The target is the bacterial mRNA interferase RelE: MSYRINIEKTAVKKLKKLPQLEQKRIGKKLRELEQNPRPRDCKKLKGETNLYRIRSGNYRVIYSIQDAELIVLVIRVGHRSSIYE

The starting antibody Fv, with heavy (H:) and light (L:) chains each numbered sequentially, is: VH: EVQLVESGGGLVQPGGSLRLSCAASGLTLSYDSMSWVRQAPGKGLEWVSVFLSNGDTNNADSVKGRFTISRDNSKNTLYLQMNSLRAEDTAVYYCARNSVSIGFDVWGQGTTVTVSS VL: DIQMTQSPSSLSASVGDRVTITCRASQSDSSWLNWYQQKPGKAPKLLIYADDTLQSGVPSRFSGSGSGTDFTLTISSLQPEDFAIYYCQESNFVLGRFTFGPGTKVDIK

All structures and changes in binding described here are computed predictions, not measurements.

Round 1 makes the mutations H:Y31->S/L:D51->I, and the modelled interaction gets weaker than in the starting design, which remains the baseline. H:Y31 in CDR-H1 rests against target I71, while L:D51 in CDR-L2 forms a salt bridge with target K24. The variant cannot be placed reliably, and losing either the ring or the charge could be responsible.

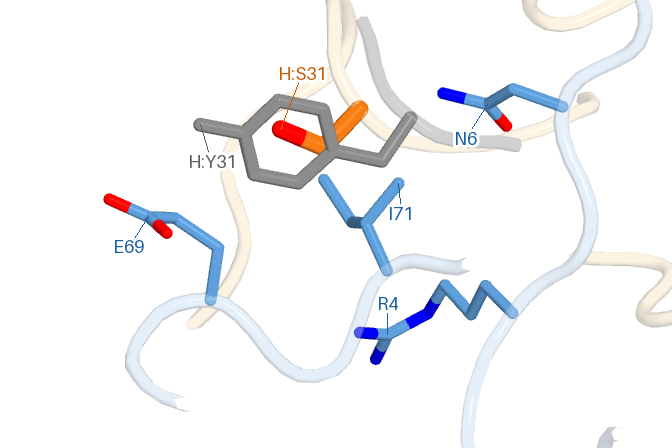
H:Y31->S near target R4, N6, E69 and I71, with the old side chain gray, the new one orange and target residues blue. Only one of the repeated predictions is pictured each time, with dashes for its possible hydrogen bonds; the discussion ignores those that don't recur across predictions.

In round 2, H:S53->V/L:S28->N comes out far behind in the prediction. Both serines make only glancing contact, H:S53 in CDR-H2 with target strand residues I5, N6 and I7, and L:S28 in CDR-L1 with target Q20. Branched valine may crowd the strand, but no dependable structure confirms this.

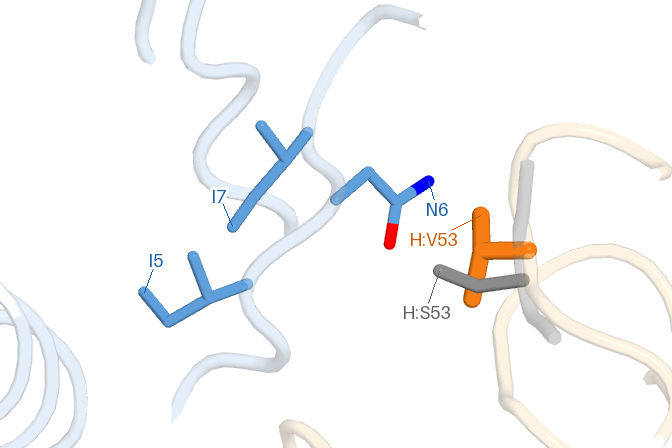
H:S53->V beside target I5, N6 and I7.

Round 3 tries L:D51->A alone, and predicted affinity falls sharply. Alanine removes the carboxylate that pairs with K24 on a target helix, and the binding mode becomes uncertain. With nothing else mutated, this suggests that the salt bridge helps anchor the light chain.

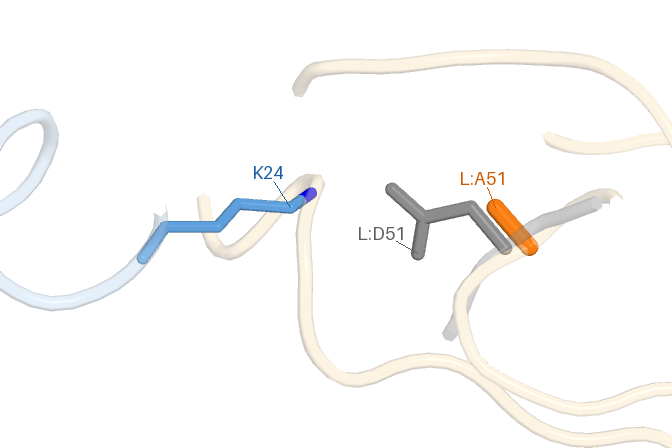
L:D51->A and target K24, with the variant laid onto the earlier design's pose.

With L:L95->I in round 4, predicted affinity holds about level, and leucine stays. This CDR-L3 leucine lies against target K16, which isoleucine only grazes. Close packing here appears to contribute little.

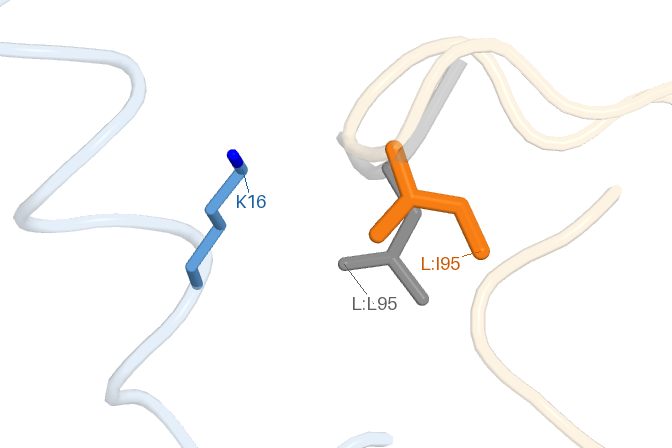
L:L95->I next to target K16.

Round 5 introduces H:Y31->W/H:D32->K, giving a poorer predicted binder. In the baseline, these CDR-H1 neighbors meet the target's strands, the tyrosine against I71 and the aspartate in a salt bridge with R4. The variant's placement is uncertain, but lysine would bring a positive charge toward that arginine, and the larger indole may also fit less well.

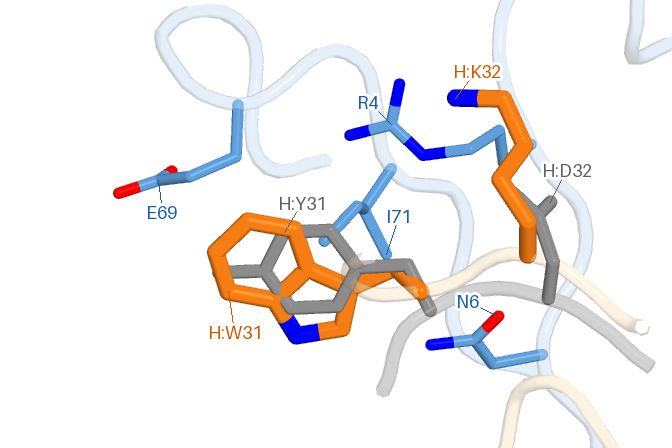
H:Y31->W/H:D32->K with target R4, N6, E69 and I71.

Under H:S53->T/H:N54->Y in round 6, the modelled interface deteriorates. H:S53 skims the target strand, and H:N54 lies against target K9. Both replacements add bulk to CDR-H2, so crowding is plausible, although the variant yields no trustworthy arrangement to inspect.

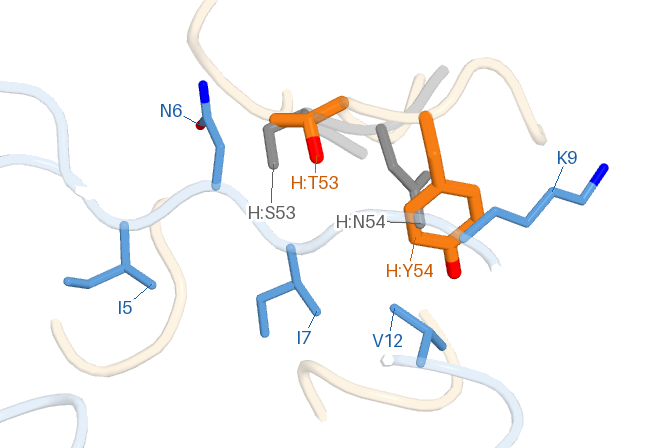
H:S53->T/H:N54->Y with target I5, N6, I7, K9 and V12.

Round 7 makes L:F93->W, and the modelled interaction gets stronger. Phenylalanine in CDR-L3 contacts target I7 and G27; tryptophan keeps both and also reaches L15 and L30. The larger ring seems to fill a hydrophobic hollow between strand and helices, where G27, lacking a side chain, leaves room. This evidently outweighs losing the hydrogen bond from H:S99 to target E34 and the packing of L:S30 against target Q20. The variant becomes the baseline.

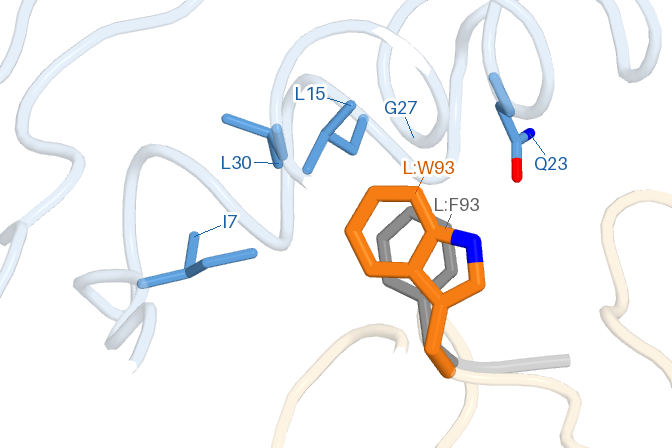
L:F93->W among target I7, L15, Q23, G27 and L30.

In round 8, H:D56->N lowers predicted affinity. This CDR-H2 residue only brushes target K9 before and after, but the neutral amide gives up any longer-range attraction to the lysine. Contacts also shift elsewhere: hydrogen bonds from the H:Y31 backbone, H:S101 and L:T53 to target N6, E34 and R31, respectively, disappear, while H:S99 regains target E34 and L:Y49 meets target R31.

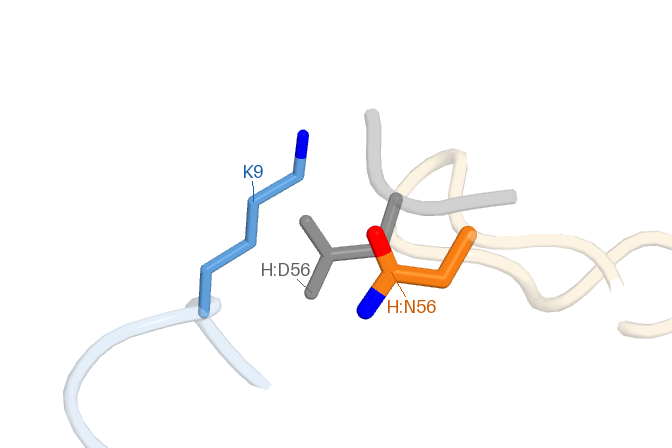
H:D56->N beside target K9.

Round 9 tests L:T53->D, which comes out behind in the prediction. The CDR-L2 threonine hydrogen-bonds to target R31, whereas aspartate pairs with target K28 instead. H:S99, H:V100 and L:S30 gain contacts, but the H:Y31 backbone loses its bond to target N6. A new salt bridge apparently need not repay the hydrogen bonds it displaces.

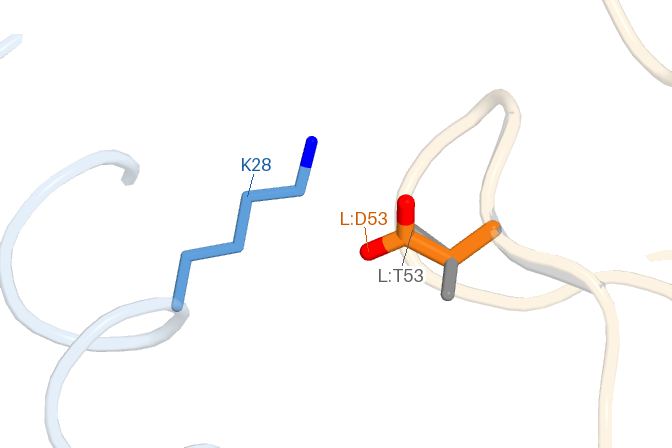
L:T53->D and target K28, with the old binder laid onto the new pose.

With L:S31->E/L:W32->Q in round 10, the modelled interface deteriorates severely. In the baseline's CDR-L1, L:S31 makes a backbone hydrogen bond with target K24, and L:W32 covers the target helix at K24, G27 and K28. No convincing complex emerges. Flexible, polar glutamine probably substitutes poorly for a flat ring, though the glutamate may share the blame.

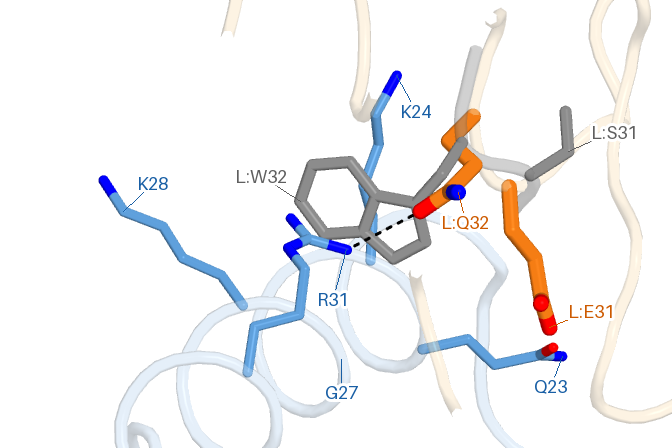
L:S31->E/L:W32->Q with target Q23, K24, G27, K28 and R31.

Round 11 combines H:D32->W/H:S101->Y, and the result is a much poorer predicted binder. Tryptophan cannot preserve the salt bridge to target R4. Tyrosine puts a large ring where the small CDR-H3 serine sits against target R31 and hydrogen-bonds to E34. Either could explain why the variant finds no well-defined position.

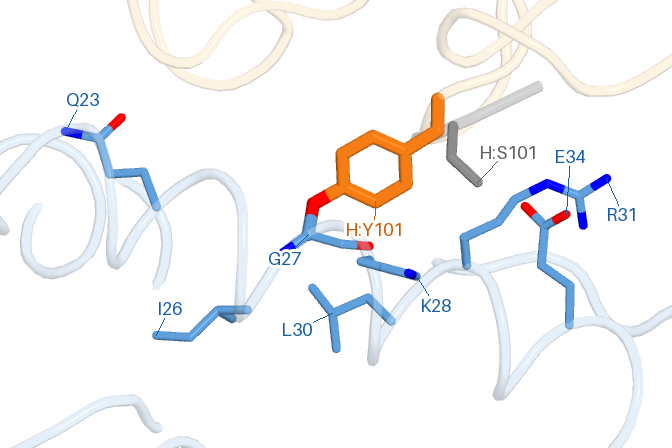
H:S101->Y with target Q23, I26, G27, K28, L30, R31 and E34.

Round 12 brings H:S101->T/L:W32->F, and predicted affinity rises. Threonine retains the contact with target R31 and the hydrogen bond to E34, while phenylalanine still covers target K24, G27 and K28. The hydroxyl and aromatic face thus survive, but the unchanged contacts explain neither the gain nor which mutation supplies it. Both enter the baseline.

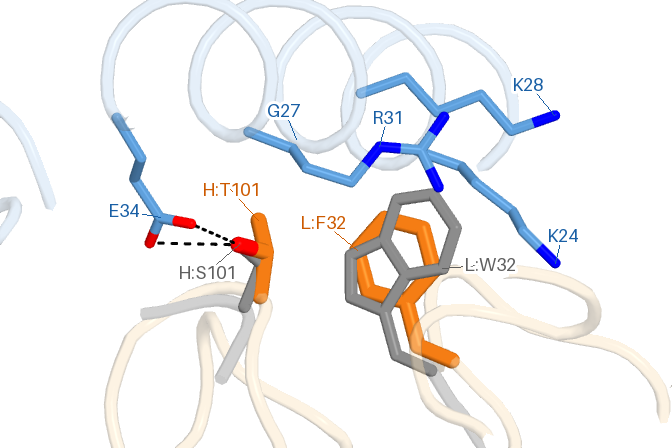
H:S101->T/L:W32->F with target K24, G27, K28, R31 and E34.

In round 13, L:F98->Y leaves the modelled interaction essentially unchanged. Neither ring at this CDR-L3 position makes lasting contact with the target, so the added hydroxyl has no evident partner there. The mutation is not kept.

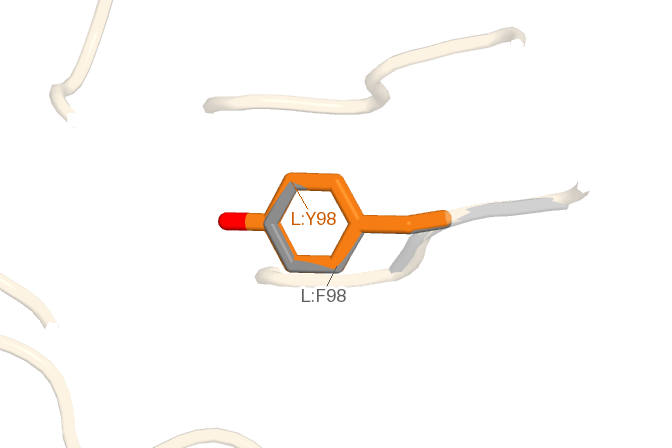
L:F98->Y, with no target residue close enough to be drawn.

Round 14 makes H:S53->R/H:S99->K, and the modelled interaction gets far weaker. In the current baseline, H:S53 hydrogen-bonds to target N6, and H:S99 in CDR-H3 to target E34. Lysine might seem a natural partner for that glutamate, yet the variant has no reliable placement. Long cationic side chains may not fit where serines do, or may be repelled by target R4.

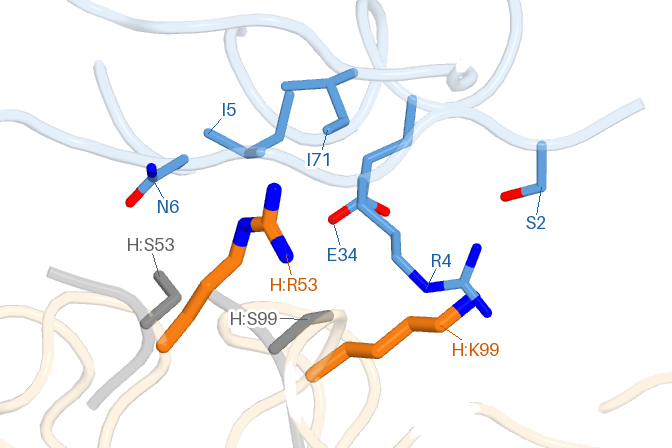
H:S53->R/H:S99->K with target S2, R4, I5, N6, E34 and I71.

With H:S53->A/L:D29->S in round 15, the modelled interface improves. Alanine exchanges the hydrogen bond to target N6 for packing against it. In CDR-L1, L:D29 grazes target Q20 and K24, and serine grazes only Q20. Since variants with valine, threonine or arginine at H:53 all fall behind, small size may be what suits this position, though it is never mutated alone. Both mutations are carried forward.

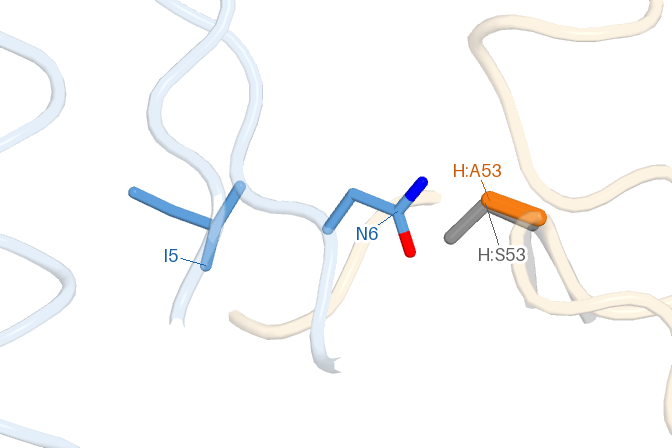
H:S53->A beside target I5 and N6.

Round 16 tries H:D56->P/L:S31->T, and predicted affinity falls steeply. Proline still touches target K9 but loses the salt bridge that aspartate makes in this baseline, whereas L:T31 preserves the backbone bond with target K24. H:A53, H:N54 and H:I102 also lose their packing against target N6, K9 and E34, respectively. The pattern suggests that proline disturbs CDR-H2, without excluding a cost from threonine.

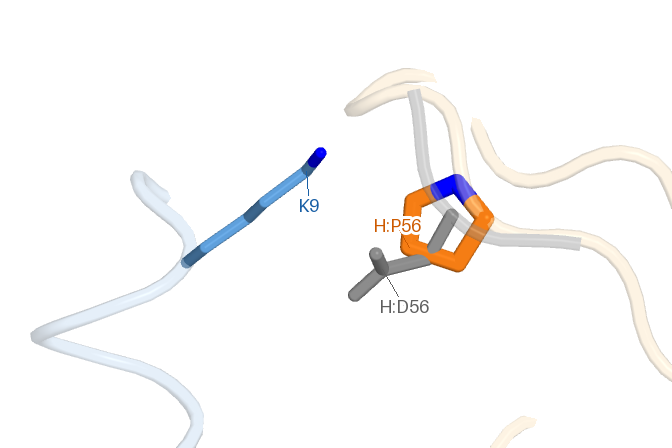
H:D56->P next to target K9.

In round 17, L:D51->T/L:D52->L comes out behind in the prediction. These CDR-L2 aspartates form salt bridges with target K24 and R31, respectively, and neither replacement keeps a stable contact. Negative charge again appears to suit this basic helix, though the contacts do not explain why the loss is milder than with L:D51->A alone.

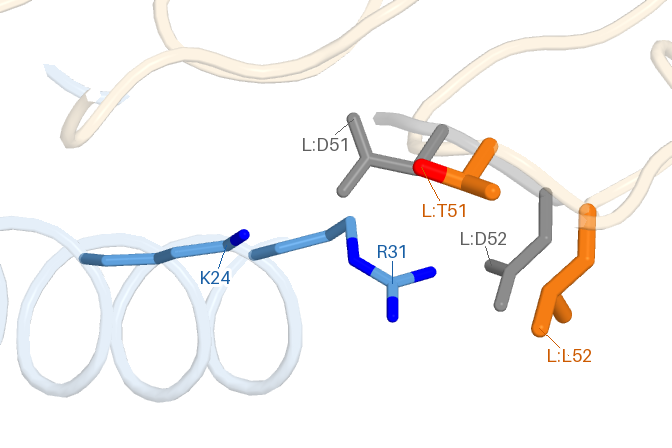
L:D51->T/L:D52->L with target K24 and R31.

Round 18 tests L:S31->G, which roughly ties with the baseline in the prediction and is not adopted. The hydrogen bond with target K24 persists, as is reasonable for a backbone interaction. Elsewhere, H:V100 loses its packing against target I7 at no clear cost.

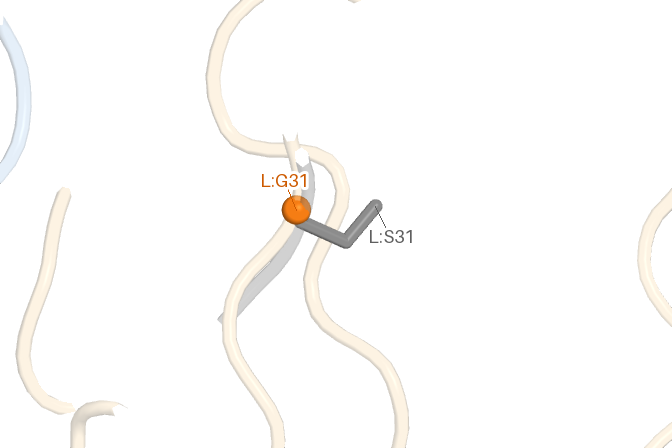
L:S31->G, shown without target residues because none is near enough.

The best design is the round 15 baseline, a far better predicted binder than the start. It carries H:S53->A/H:S101->T/L:D29->S/L:W32->F/L:F93->W, and its sequence is: VH: EVQLVESGGGLVQPGGSLRLSCAASGLTLSYDSMSWVRQAPGKGLEWVSVFLANGDTNNADSVKGRFTISRDNSKNTLYLQMNSLRAEDTAVYYCARNSVTIGFDVWGQGTTVTVSS VL: DIQMTQSPSSLSASVGDRVTITCRASQSSSSFLNWYQQKPGKAPKLLIYADDTLQSGVPSRFSGSGSGTDFTLTISSLQPEDFAIYYCQESNWVLGRFTFGPGTKVDIK

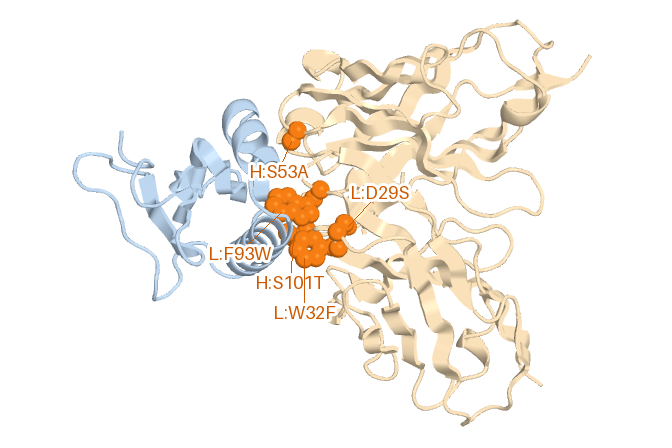
The whole final complex, with the target pale blue, the binder pale orange and side chains that differ from the start as orange spheres.

Against RelE, the predictions favor aromatic packing around target G27, flanked by acidic side chains. Tryptophan at L:93, reaching target I7, L15, G27 and L30, is the only gain traced to a single mutation. Nearby, L:32 appears to need a ring over target K24, G27 and K28, with phenylalanine in the best design. Aspartates at H:32, H:56, L:51 and L:52 pair with target R4, K9, K24 and R31, respectively, and the evidence is most direct for L:51 and H:56.

Other contacts seem to suit compact residues: alanine at H:53 against target N6, threonine at H:101 bonding to target E34, and threonine at L:53 bonding to target R31. Isoleucine at L:95, tyrosine at L:98 and glycine at L:31 make little predicted difference. The predictions disfavor removing the paired aspartates, or adding one at L:53 at the expense of its hydrogen bond. Less certainly, because these mutations come in pairs, they also disfavor bulky or cationic residues at H:53, a large ring at H:54 or H:101, lysine at H:99 and proline at H:56.